How does a small helical protein grip a surface where aromatic rings sit among polar side chains and a cluster of acids? The rings invite close packing, but any polar group covered along the way gives up water and needs a partner in return. That is the problem posed by this site on a VOC domain-containing protein from Actinomycetes.

Target sequence: MAYTQIYVNLPVADLEVSKQVYTAMGGTINPQFTDDTSAQVVLSEAIAVQQMTPEQFATFTERPVARGAIEAINALAAGSREEVDRFADAALAAGATEPRPAQDLGWLYNRAIDDPDGHSWELLAYDPSAMGSDPTSGQD

Starting minibinder, 89 residues long: GLRRAIELLEEGRAAEAVRLLERIFDEIAPGLDPKAKVEARILFKMAINHLERYLKGKIDYEKAREKLKNVIGNIEEYLREVAEAANNQ

The two are predicted to dock like this:
Amino acid sequence: MAYTQIYVNLPVADLEVSKQVYTAMGGTINPQFTDDTSAQVVLSEAIAVQQMTPEQFATFTERPVARGAIEAINALAAGSREEVDRFADAALAAGATEPRPAQDLGWLYNRAIDDPDGHSWELLAYDPSAMGSDPTSGQD
Amino acid sequence: GLRRAIELLEEGRAAEAVRLLERIFDEIAPGLDPKAKVEARILFKMAINHLERYLKGKIDYEKAREKLKNVIGNIEEYLREVAEAANNQ
Repeated sequence: MAYTQIYVNLPVADLEVSKQVYTAMGGTINPQFTDDTSAQVVLSEAIAVQQMTPEQFATFTERPVARGAIEAINALAAGSREEVDRFADAALAAGATEPRPAQDLGWLYNRAIDDPDGHSWELLAYDPSAMGSDPTSGQD
Repeated sequence: GLRRAIELLEEGRAAEAVRLLERIFDEIAPGLDPKAKVEARILFKMAINHLERYLKGKIDYEKAREKLKNVIGNIEEYLREVAEAANNQ
């Protein structure tokens, strides 16, 4: 396995609002990597989001930073549908938006969440007990 | 080393403090495992950013000094933790 960690670096306009959304979405702030220009939110042992003021983010690149369009859609697999709903509802209460309806295929449950800066996430739950089932034939 | 960046800021030589921090990171990074290299880079960039904000007039000297000292302390603690983990293996 070549890679063990992901650090997603995101520019955010209001660091405190963003910290609240990502904490509501199940993240934990790592104080050692956090100050008034940058915050590290740990989503799991292998997944961190490094949130930065635009000025701090610009120190990582001389290229223009994308704005106002879909840049990426990142997906997070949670342990259950209930956990997806809990995190998504909490994120919405903290200032996120839900750009499209939940998708429920039985074997996959998906809610889309945009943070206040337009960074796009999908929260997914996989249900293996529904795999191989045709809902229409199984309900007949 | 790292505390010399604070001394340079106090001497009115903040641009040299930036270059010093860049050089120190370049010197230590090859000896760090991949996770430690990424995390140390984050901390060094935070320290450099406070010095650059000061140089651009975005924060005053006292705020720059306070923030730089705090991040330098976090760098020292992090590097100590990395060294201790390596010795315990």

All structures and binding effects here are computed, and none has been tested by experiment.

The binder meets the target mainly through helix 3, which runs from the target's Tyr7 and Phe33 toward its Asp35, Asp36 and Glu55, with helix 4 alongside. Each round alters the working design, meaning the best one so far.

Round 1 tries Lys56→His, at a binder position in helix 3 with no steady target contact. The change is computed to be neutral and is not kept. Histidine finds no lasting partner either, which probably explains the indifference.

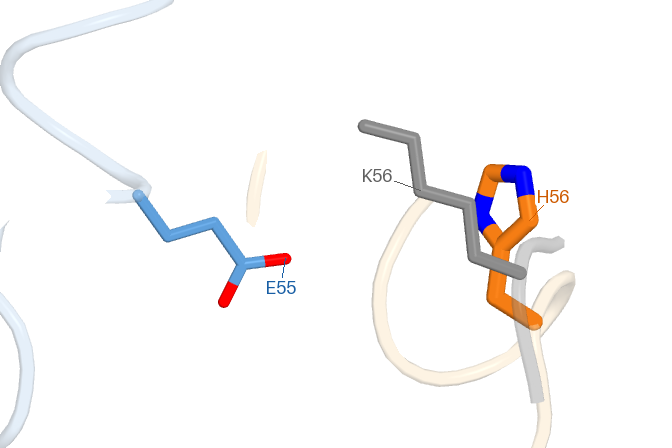
Binder Lys56→His beside target Glu55, with the old side chain in gray, the new one in orange and the target in blue. Only one of the repeated predictions is pictured each time, with dashes for its possible hydrogen bonds; only those that persist from model to model count as bonds in the text.

Round 2 makes Met46→Lys in the middle of helix 3, where the methionine rests against target Phe33, Thr34, Asp35 and Ser38. Predicted binding is about the same, so methionine stays. Lysine forms a salt bridge with target Asp35 and a hydrogen bond to Ser38, but the methionine's packing disappears, along with some at binder positions 42, 49 and 67. The polar gains seem to cancel against those losses.

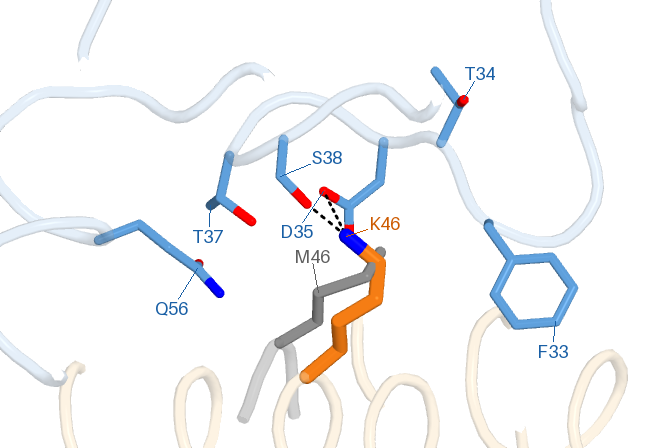
Binder Met46→Lys among target Phe33, Thr34, Asp35 and Ser38.

In round 3, Glu81→Leu replaces a helix 4 residue that only grazes target Gln32. The computed effect is neutral, leaving the working design as it was. Leucine also just brushes Gln32, suggesting that the position is too peripheral to matter much.

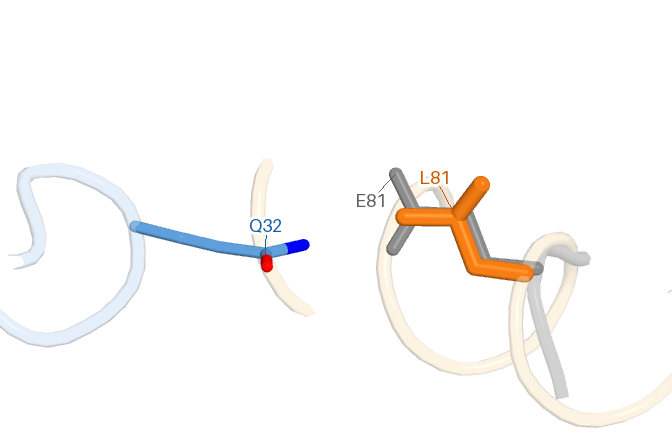
Binder Glu81→Leu near target Gln32.

Round 4 combines Lys45→Tyr + Asn49→His in helix 3. The lysine hydrogen-bonds to the backbone of target Thr59 and lies against Phe60, while the asparagine touches and hydrogen-bonds to target Gln56. The pair is computed to be unfavorable and is dropped. The variant cannot be placed reliably on the target, so its contacts are unknown. Two rigid rings may be hard to accommodate, but neither can be blamed individually.

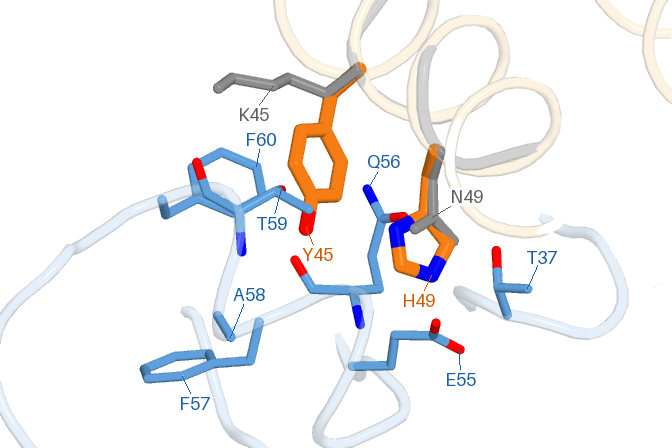
Binder Lys45→Tyr + Asn49→His, laid onto the earlier design's pose, with target residues including Gln56, Thr59 and Phe60.

Round 5 tests Asn49→Met, replacing the same binder asparagine that bonds to target Gln56. This is computed to be favorable, and Met49 enters the working design. It lies across target Thr37, Glu55 and Gln56. Nearby, binder Lys45 gains a backbone hydrogen bond with target Gln56, and binder Lys56 now forms a salt bridge with target Glu55. A long, flexible side chain plausibly covers the carbon-rich parts of these polar residues and helps the helix settle.

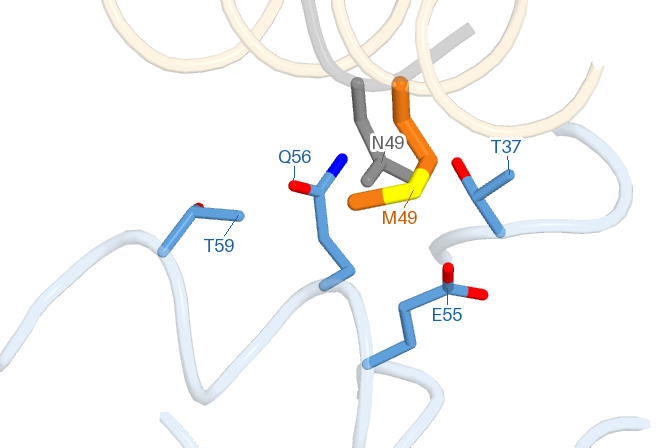
Binder Asn49→Met with target Thr37, Glu55, Gln56 and Thr59.

Round 6 moves to a binder loop with Lys58→Ser, where the lysine makes a salt bridge to target Glu55. The change is computed to be favorable and is carried forward. Serine has no steady contact with the target, so the contacts do not explain the gain.

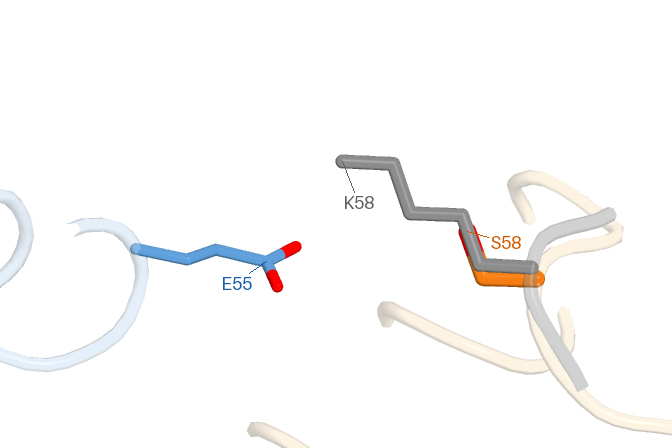
Binder Lys58→Ser near target Glu55.

Met46→Phe, in round 7, revisits the binder methionine nestled among target Phe33, Thr34, Asp35 and Ser38. It is computed to be strongly unfavorable, and methionine remains. No dependable bound arrangement emerges. Since flexible lysine is tolerated here, the likely trouble is shape: a broad, rigid ring may not fit where an unbranched chain can bend.

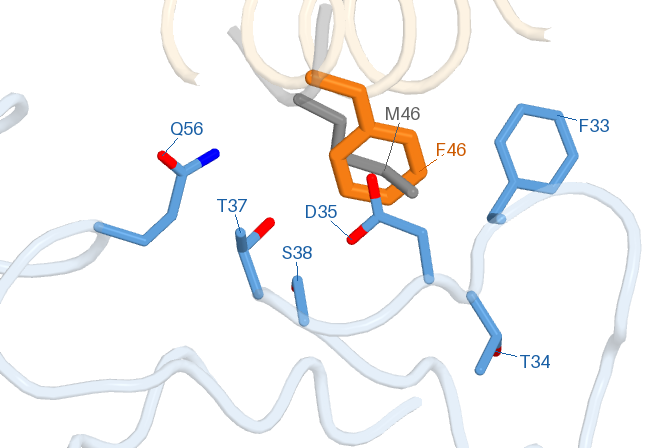
Binder Met46→Phe among target Phe33, Thr34, Asp35 and Ser38.

Round 8 reverses a charge in helix 3 with Arg53→Glu. The arginine forms salt bridges with target Asp36 and Glu55. The reversal is computed to be unfavorable and is set aside. Glutamate loses those bridges and scarcely reaches target Thr37, and its negative charge is probably repelled by the neighboring acids.

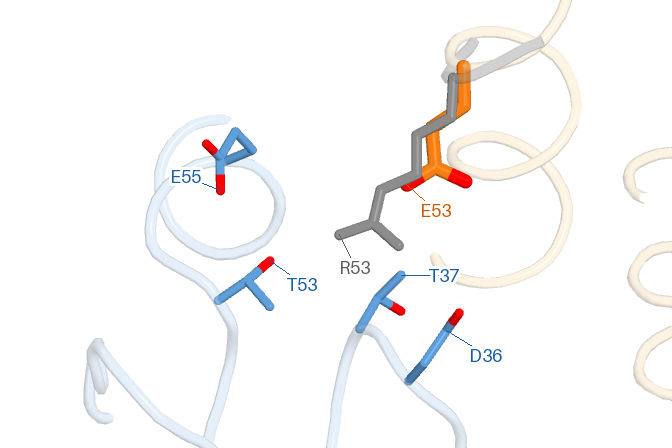
Binder Arg53→Glu with target Asp36, Thr37, Thr53 and Glu55.

Round 9 brings Ala36→Ser, at a helix 3 position that has no consistent contact with the target. The computed result is unfavorable, so alanine stays. Serine makes no steady contact either, leaving the interface without an explanation. One possibility is serine's weaker tendency to form a helix.

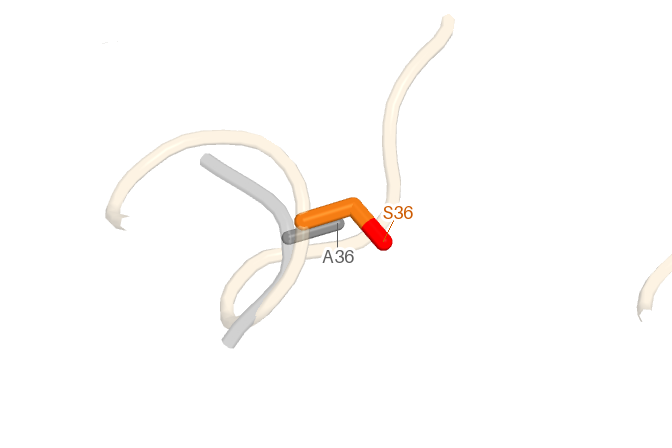
Binder Ala36→Ser, with no target residue close enough to be drawn.

In round 10 the change is Ile42→Met, at a helix 3 residue that leans on target Phe33 and Gln50. It is computed to be neutral and is not adopted. Methionine reaches target Gln50, Met52, Gln56 and Phe60, and binder Lys45 gains a hydrogen bond to target Thr59. However, position 42 lets go of Phe33, and binder Met46 loses touch with target Ser38. The packing appears to be redistributed with little net benefit.

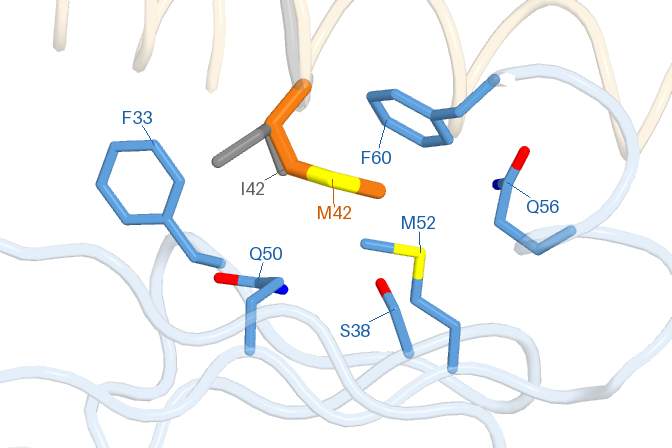
Binder Ile42→Met with target Phe33, Ser38, Gln50, Met52, Gln56 and Phe60.

Round 11 tries Leu43→Val next door, where the binder's leucine sits against target Phe33. This swap is computed to be unfavorable, and leucine is retained. Valine still touches Phe33, so the contacts alone do not account for the difference. Being shorter and branched near the backbone, it may cover the ring less well or suit the helix less.

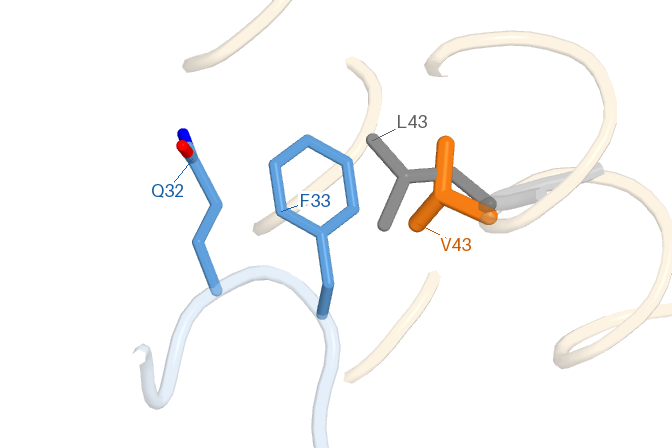
Binder Leu43→Val beside target Gln32 and Phe33.

Round 12 makes Glu39→Gln in helix 3. The glutamate hydrogen-bonds to target Tyr7 and lies against both Tyr7 and Phe33. Glutamine is computed to be favorable and joins the working design. It keeps contact with both rings, but its hydrogen bond goes to target Gln40, while binder Ile42 trades target Phe33 for Phe60. A neutral amide is probably cheaper to bury beside aromatic rings than a carboxylate, and it can donate hydrogen bonds as well as accept them.

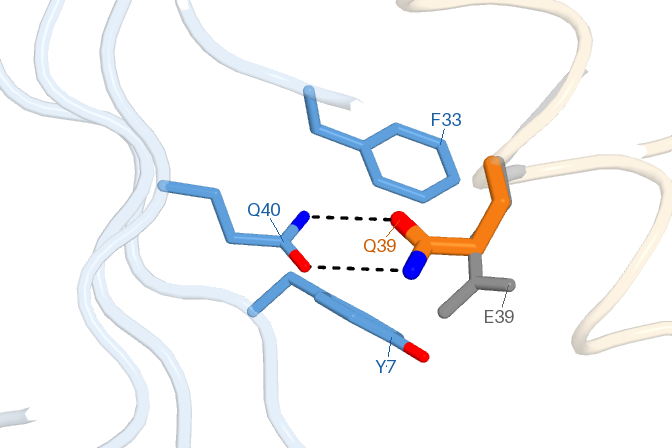
Binder Glu39→Gln with target Tyr7, Phe33 and Gln40.

Lys67→Leu follows in round 13, at a helix 4 lysine that rests on target Asp36. The effect is computed to be unfavorable, so lysine stays. Leucine still touches Asp36, while binder Arg53 gains contact with target Thr37 and loses its salt bridge to Glu55. Removing a positive charge beside the target's acidic loop is a likely cost.

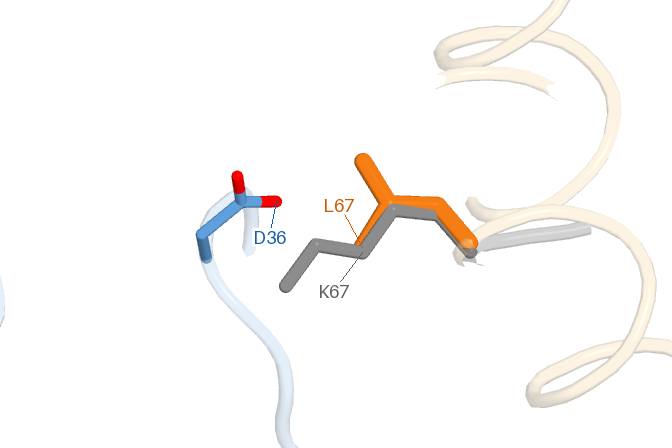
Binder Lys67→Leu beside target Asp36.

Round 14 pairs Ile42→Tyr + His50→Gln in helix 3. The isoleucine now touches target Gln50 and Phe60, and the histidine hydrogen-bonds to target Asp35. Together the changes are computed to be favorable, and both are kept. Tyrosine spreads over target Tyr7, Asn9, Gln50, Met52 and Phe60 and hydrogen-bonds to Asn9. The binder's new Gln50 hydrogen-bonds to target Asp35 and Asp36. Binder Arg53 again exchanges its bridge to target Glu55 for contact with Thr37, so that bridge seems dispensable. Broader packing and added hydrogen bonds could both contribute, but neither change is tested alone.

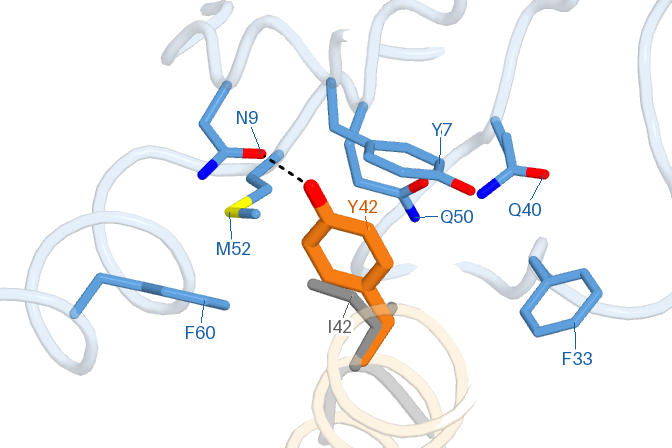
Binder Ile42→Tyr with target residues including Tyr7, Asn9, Gln50, Met52 and Phe60.

Round 15 combines Arg41→Met + Glu77→Asn. The arginine, in helix 3, lies against target Phe60, and the glutamate, in helix 4, skims target Gln32. The combination is computed to be strongly unfavorable and is discarded. Methionine has no steady target contact, and asparagine still only skims Gln32. Binder Met49 and Lys56 also lose their hold on target Glu55. This side of the interface may have loosened, though the effects of the two changes cannot be separated.

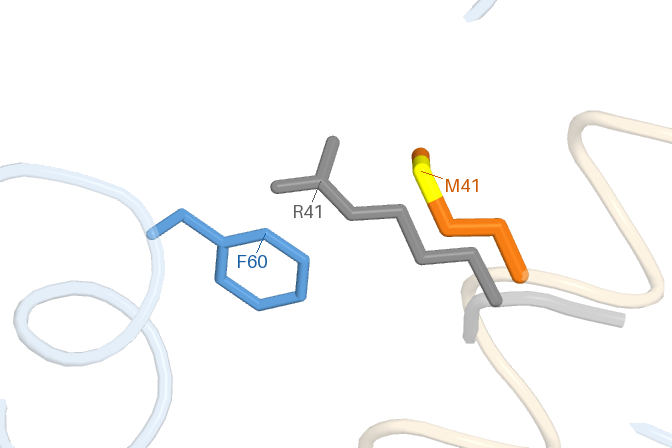
Binder Arg41→Met near target Phe60.

Round 16 tests Glu81→Tyr, at the helix 4 glutamate that lightly brushes target Gln32. It is computed to be neutral, and glutamate stays. Tyrosine makes no lasting contact, which, like the leucine result, suggests that this position contributes little.

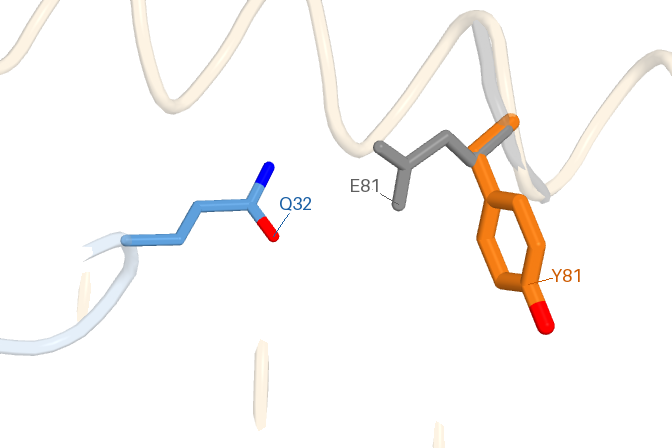
Binder Glu81→Tyr near target Gln32.

The best design overall is the one from round 14, carrying Glu39→Gln + Ile42→Tyr + Asn49→Met + His50→Gln + Lys58→Ser. Its binding is computed to be far more favorable than that of the starting design, and its interface is predicted with confidence.

Final sequence: GLRRAIELLEEGRAAEAVRLLERIFDEIAPGLDPKAKVQARYLFKMAIMQLERYLKGSIDYEKAREKLKNVIGNIEEYLREVAEAANNQ

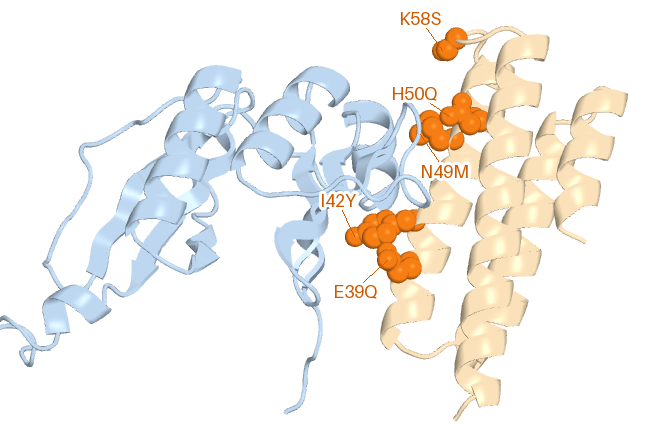
The whole final complex, with the target in pale blue, the binder in pale orange and the side chains that differ from the start as orange spheres.

For this target, the predictions favor a binder whose helix 3 combines close packing with well-placed polar groups. Facing the target's aromatic residues, that means a neutral amide at binder position 39 and leucine in preference to valine at 43. Tyrosine at 42 is favored jointly with glutamine at 50, the former reaching the target's strands and the latter its acidic loop. Positions 46 and 49 suit long, flexible side chains such as methionine. Around this center, the models favor keeping binder Arg53 and Lys67 positive beside target Asp36, and serine over lysine at binder position 58. They also support leaving binder Arg41 and Lys45 against target Phe60, although that evidence comes only from paired changes.

On the binder, the predictions argue against phenylalanine at 46, an acid at 53, leucine at 67 and serine at 36, and they show nothing gained from a larger hydrophobic surface at the outlying position 81.